The target was a transcriptional regulator of the BadM/Rrf2 family from Cupriavidus.

Target sequence: MQLTAYTEYGLHALVYLARRQGEAPTARQIAEAIGLPLNHLVKILHRLRQAGFLDTTRGRNGGTRLARPADSIRVGEVVRTLEHPHVLADCLHGDGRCAMEASTQCGEALKSALGAYRAVLDGYSIADLAR

Starting minibinder: GDEAIEEAESLKELYQQAAYNIYDEYPKSEKAEKIMKKLMKEFVKEFKKYKKKLEKVLKDSGDPEEIEDVLDEIESMMEDFLLDLLDELDEVEQ

Co-folded model of the target and the binder:
Amino acid sequence: MQLTAYTEYGLHALVYLARRQGEAPTARQIAEAIGLPLNHLVKILHRLRQAGFLDTTRGRNGGTRLARPADSIRVGEVVRTLEHPHVLADCLHGDGRCAMEASTQCGEALKSALGAYRAVLDGYSIADLAR
Amino acid sequence: GDEAIEEAESLKELYQQAAYNIYDEYPKSEKAEKIMKKLMKEFVKEFKKYKKKLEKVLKDSGDPEEIEDVLDEIESMMEDFLLDLLDELDEVEQ
């Protein structure tokens, strides 16, 4: 299984913020630090804010910061939020059924693989990655 | 001096382009188009206001701290604009 660049940049953004507690960098500052165009980063931060991982403060002294302690944010939570598991979830959710058409055996194998993948990632926090 | 104005104009272009790129990724509708036009009009109006403030600081004192303060205000306004755009476009999509 492979993470999208979108999800990798989302993890980088969270790690960046975890290392800079007490600061509230702007989206542009984060984008420059991790090497991503502003519009892409703003969309990632927007998604993470909607999911409760980030807070943004508006106005002159505003910026972006973690909404929860970095050690309470599971890497698996972030990946589940940012990844639309197109290959796996579309086969399992029905509306986006893939050409493979999840048979009972194929569906069980894919569910098992997804579970193992998520379990590994849930063993790490953003704080672990920021060390 | 003129470098501060050029920086402000460069930021305006960066944020406008980011807004257009964001808008292009949303489903098109009359509501979404209305939101984009409204917010971009407000953005241009606010930028003109802050640009005049920056020009006044340059004329009066040229103090580097005051210039930086105004540039920070401009970028803050531009970030708020992108946040507003995303929030409003998400509401239309629902």

Every structure here was computed, and every verdict on binding is a prediction from a modeled interface, not a measurement.

## Candidate 1

We begin in the binder's first helix, with histidine in place of Leu11 and isoleucine in place of Leu14. This candidate came out behind in the prediction. His11 still lay against the target's Arg28, but Ile14 lost Arg28 and only grazed Leu38. Isoleucine's earlier branching may have shortened its reach, though either replacement could have been responsible.

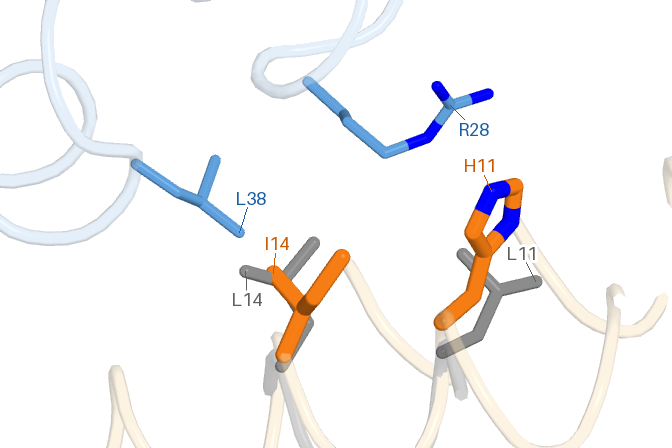
Histidine for Leu11 and isoleucine for Leu14 near Arg28 and Leu38, with old side chains gray, new ones orange and target residues blue. Throughout, dashed lines are the polar contacts of just the one model drawn; the text goes by what most predictions agree on, which may be fewer bonds.

## Candidate 2

Next came arginine in place of Lys38, in the binder's second helix, and aspartate in place of Glu79, in its third. The prediction was level with the parent. Position 38 had no lasting target contact either way, and Asp79 kept glutamate's contacts with the target's Thr26 and Ala27. Nearby, the binder's Glu75 gained a hydrogen bond while Ser76 lost its backbone bonds, perhaps an even trade.

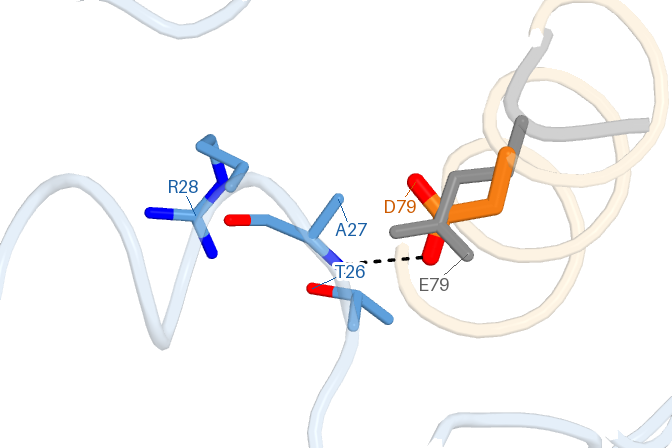
Aspartate for Glu79, with the target's Thr26, Ala27 and Arg28.

## Candidate 3

Lysine in place of Glu55, in the binder's second helix, left the prediction essentially unchanged. Neither residue engaged the target, which probably explains why reversing the charge mattered so little.

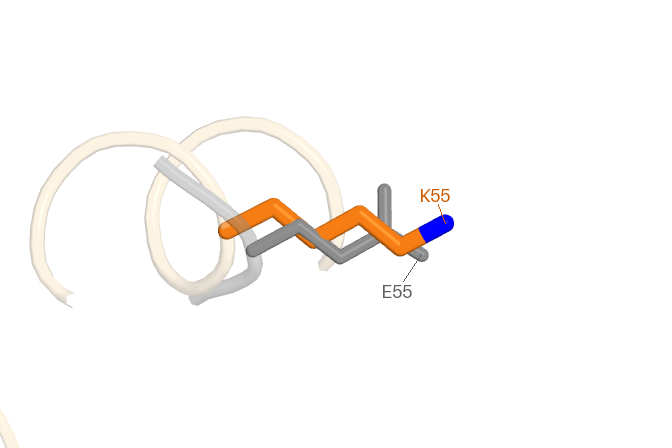
Lysine for Glu55, with no target residue near enough to draw.

## Candidate 4

With glutamine in place of Asp84, in the third helix, the design roughly tied its parent. The neutral amide gave up a salt bridge to the target's Arg58, but the binder's Asp80 formed one instead, possibly covering the loss.

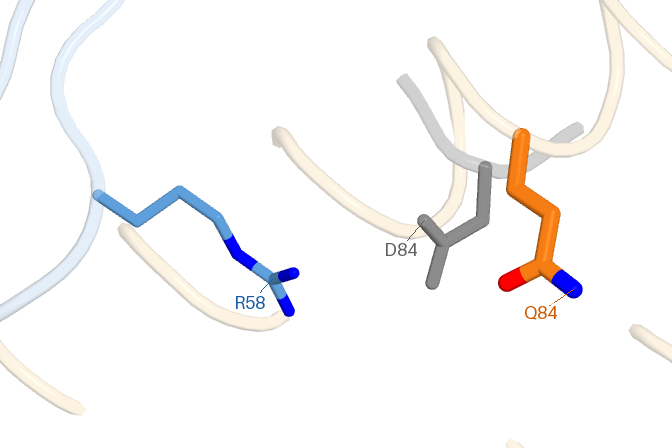
Glutamine for Asp84, with the target's Arg58.

## Candidate 5

Asparagine in place of Asp72 and glutamine in place of Asp80, both in the third helix, came out ahead in the prediction. Asp72 had made no steady contact, whereas Asn72 rested on the target's Arg60 and hydrogen-bonded to its backbone. Gln80 stayed against Arg58 and exchanged a bond to the Gly59 backbone for one to Arg58.

Amides can both donate and accept hydrogen bonds, which may suit this target loop. Neither replacement was tested alone, and both went into the new parent.

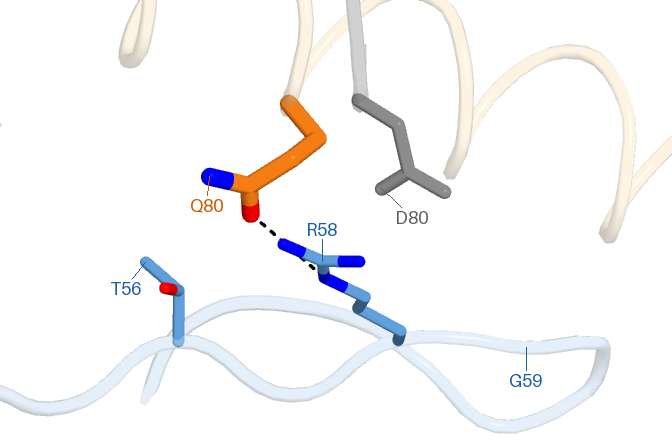
Glutamine for Asp80, with the target's Thr56, Arg58 and Gly59.

## Candidate 6

Further along that helix, phenylalanine in place of Leu83 moved the design ahead in the prediction. Leucine had touched the target's His46 and Thr56; the ring kept those and also reached Val42, Leu45 and Arg49. It apparently filled the space between the target's helix and strand more completely. Phe83 was carried forward.

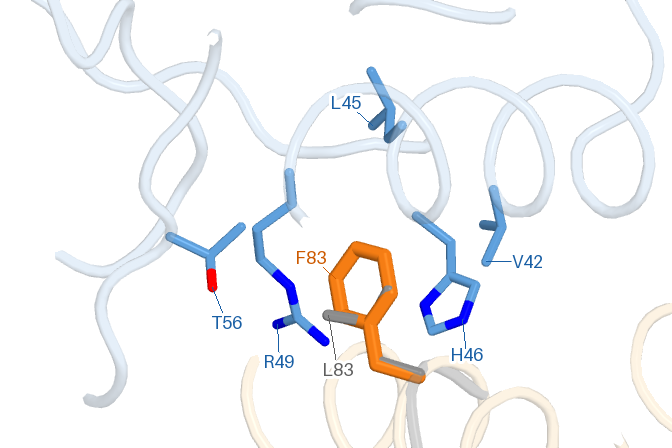
Phenylalanine for Leu83, with the target's Val42, Leu45, His46, Arg49 and Thr56.

## Candidate 7

Threonine in place of Asp69 and serine in place of Leu86, again in the third helix, came out far behind in the prediction. Thr69 still touched the target's Arg60, but without the salt bridge. Leu86 had covered the target's Val42, Lys43 and His46, while the small, polar serine reached only His46. This pair alone could not show which loss mattered.

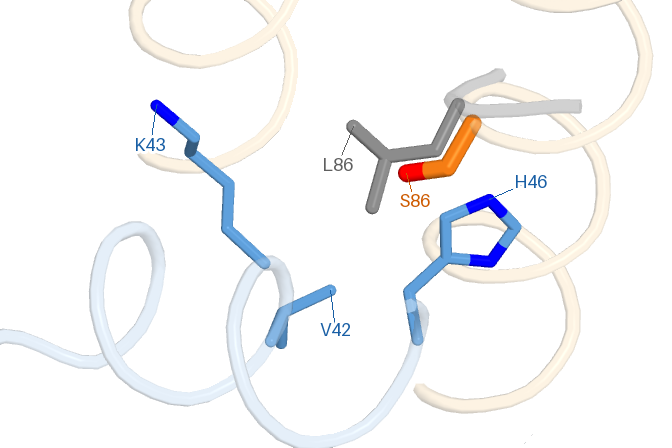
Serine for Leu86, with the target's Val42, Lys43 and His46.

## Candidate 8

Back in the first helix, phenylalanine in place of Leu11 came out even with the parent. The ring leaned on the target's Arg28 as leucine had, so the extra bulk found no new partner.

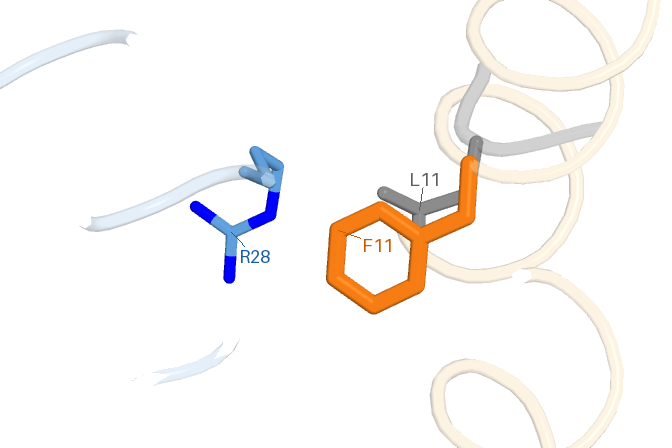
Phenylalanine for Leu11, with the target's Arg28.

## Candidate 9

This candidate carried isoleucine in place of Ala18, in the first helix, and arginine in place of Glu73, in the third. It fell behind in the prediction. Ile18 kept alanine's contacts with the target's Leu38 and Asn39, but the binder's Asn21 and Ile22 lost theirs with Asn39. Arg73 set a positive charge beside the target's Arg60. Crowding, repulsion or both could have contributed.

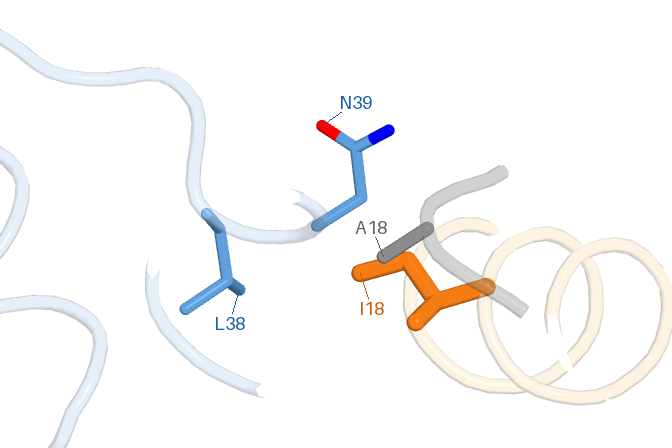
Isoleucine for Ala18, with the target's Leu38 and Asn39.

## Candidate 10

On its own, arginine in place of the binder's Lys38 made no real difference to the prediction. This second-helix position stayed positive and still had no steady partner on the target.

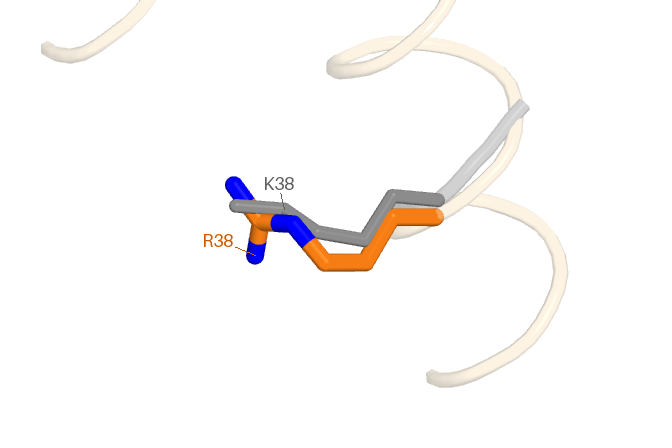
Arginine for Lys38, with no target residue within drawing range.

## Candidate 11

Aspartate in place of Glu79, this time alone, came out ahead in the prediction. The shorter acid kept the hydrogen bond to the target's Ala27 backbone and added contact with Thr26. The binder's Tyr15 also gained a hydrogen bond to the Arg28 backbone, and its Glu46 a salt bridge to Arg58.

A shorter side chain may have let the binder settle more snugly. Candidate 2 had shown no gain with this replacement, so the benefit seemed to depend on the surrounding sequence. Asp79 joined the parent.

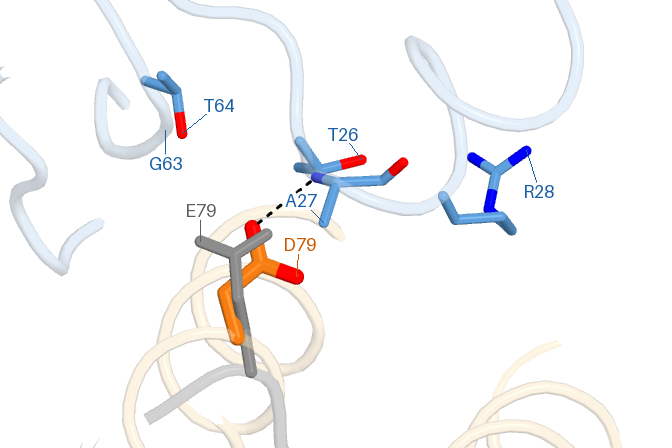
Aspartate for Glu79, with the target's Thr26, Ala27, Arg28, Gly63 and Thr64.

## Candidate 12

Tryptophan in place of Leu82 and glutamine in place of Leu86, a turn apart in the third helix, landed far behind in the prediction. Trp82 touched the target's Leu38 and Val42, just as leucine had. Gln86 kept His46 but lost Val42 and Lys43, and the binder's Leu14 and Tyr15 came off Arg28. Another polar residue at 86 was suspect, but tryptophan's bulk could also have disturbed the fit.

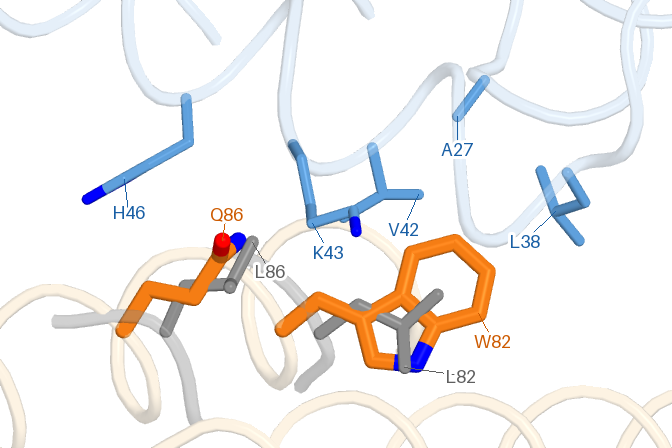
Tryptophan for Leu82 and glutamine for Leu86, with the target's Leu38, Val42, Lys43 and His46.

## Candidate 13

The prediction held steady with methionine in place of Leu14, in the first helix. Flexible and nonpolar, methionine preserved the contacts with the target's Arg28 and Leu38 that isoleucine had largely lost.

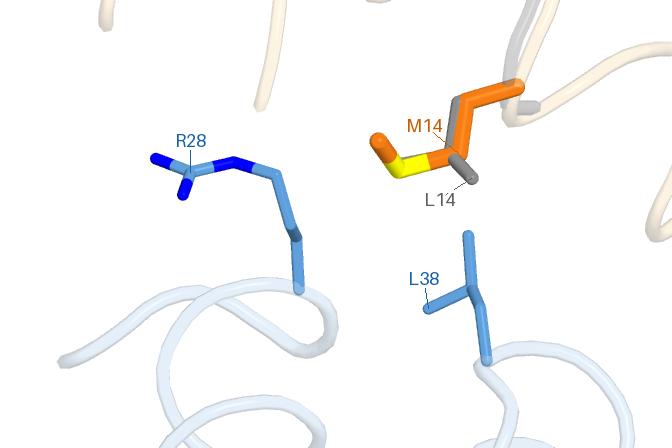
Methionine for Leu14, with the target's Arg28 and Leu38.

## Candidate 14

One turn earlier, tyrosine in place of Leu11 came out neither ahead nor behind. It kept the packing on the target's Arg28 and added a hydrogen bond to it. However, the binder's Glu75 lost its own packing there and its bond to Thr26, which may have offset the gain.

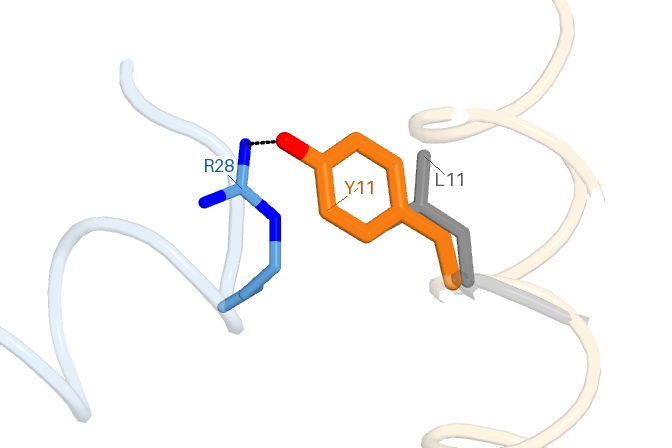
Tyrosine for Leu11, with the target's Arg28.

## Candidate 15

Phenylalanine in place of both Leu11, in the first helix, and Met77, in the third, finished level in the prediction. The rings met the same target residues as their predecessors, Arg28 and Arg58 respectively. The binder's Glu46 lost its salt bridge to Arg58 at no evident cost.

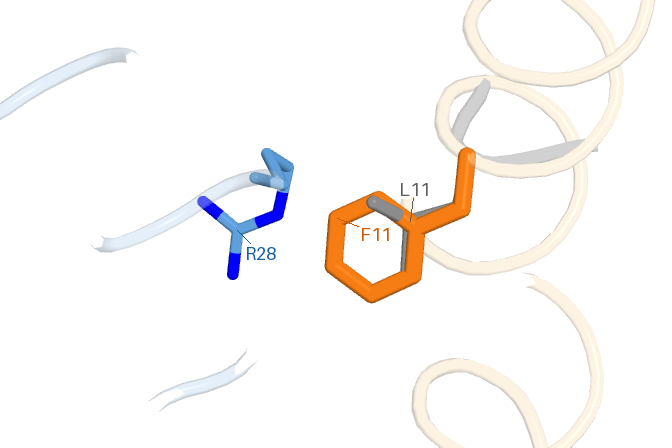
Phenylalanine for Leu11, with the target's Arg28.

## Candidate 16

Lysine in place of Leu86, in the third helix, came out far behind in the prediction. The binder adopted a different pose, in which Lys86 had no steady contact. Leucine had lain against the target's Val42, Lys43 and His46, a patch where a positive charge was probably unwelcome. With serine and glutamine, this suggested that the position needed nonpolar packing.

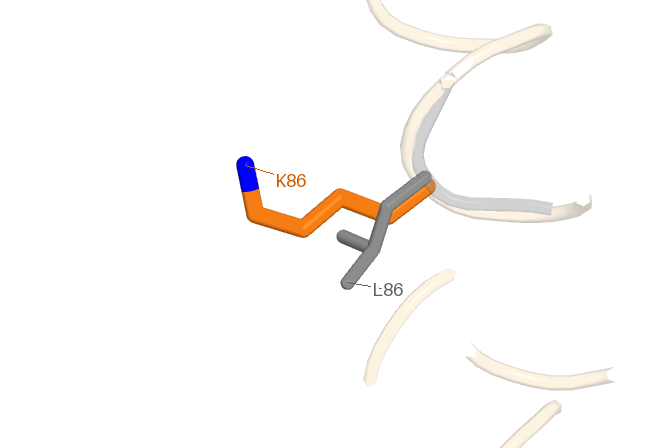
Lysine for Leu86, with the old binder laid onto the new pose and no target residue close enough to draw.

## Candidate 17

Threonine in place of Asp69, now alone, kept pace with the parent in the prediction. Both residues rested on the target's Arg60, although the binder's Asn72 stopped packing there. This pointed to Ser86 as the likelier cause of candidate 7's large drop, bearing in mind that the parent had since changed.

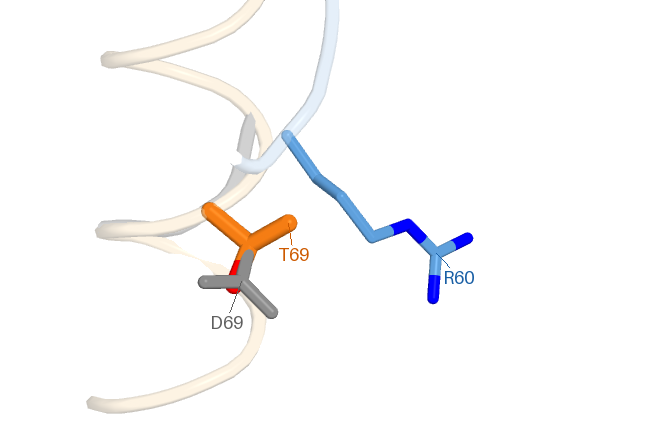
Threonine for Asp69, with the target's Arg60.

## Candidate 18

Serine in place of Phe83, in the third helix, put the design behind in the prediction. The ring's packing against the target's Val42, Leu45, His46, Arg49 and Thr56 gave way to a hydrogen bond with Arg49. That bond apparently could not make up for the emptied space.

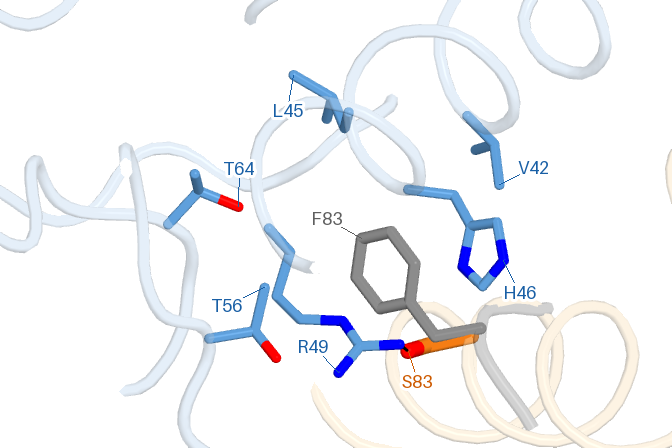
Serine for Phe83, with the target's Val42, Leu45, His46, Arg49, Thr56 and Thr64.

## What the target wants

The best design was candidate 11, carrying Asn72, Asp79, Gln80 and Phe83. It came out far ahead of the start in the prediction, with a confidently modeled interface.

Final sequence: GDEAIEEAESLKELYQQAAYNIYDEYPKSEKAEKIMKKLMKEFVKEFKKYKKKLEKVLKDSGDPEEIEDVLNEIESMMDQFLFDLLDELDEVEQ

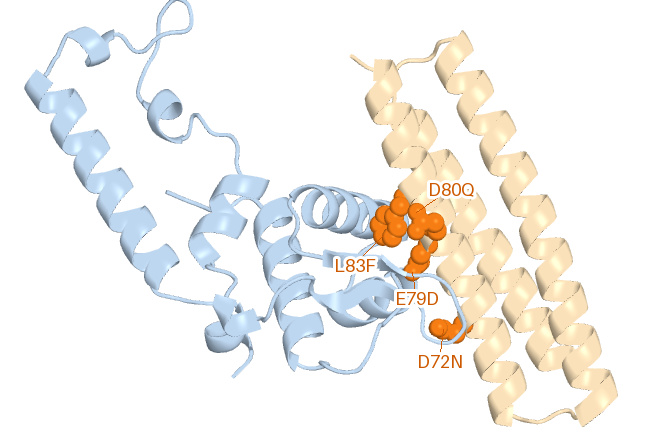
The final complex, with the target pale blue, the binder pale orange and side chains that differ from the start as orange spheres.

The predictions favored a nonpolar patch on the binder's third helix, set against the target's Val42 to His46. Position 83 did best with an aromatic ring, and position 86 with leucine, beside Leu82.

Around that patch, they favored polar groups able to bond with the target's backbone and arginines. These were the short acid Asp79 at the target's Ala27, and the amides Asn72 and Gln80, supported only as a pair, along the Arg58 to Gly62 loop. On the first helix, leucine or methionine at 14 covered the target's Arg28 and Leu38, while position 11 accepted leucine, phenylalanine or tyrosine about equally.

The predictions argued most strongly against polar or charged residues at 86, and also against serine at 83. His11 with Ile14, Ile18 with Arg73, and Trp82 with Gln86 were disfavored as combinations. Replacements at binder positions 38 and 55, away from the interface, offered no predicted gain.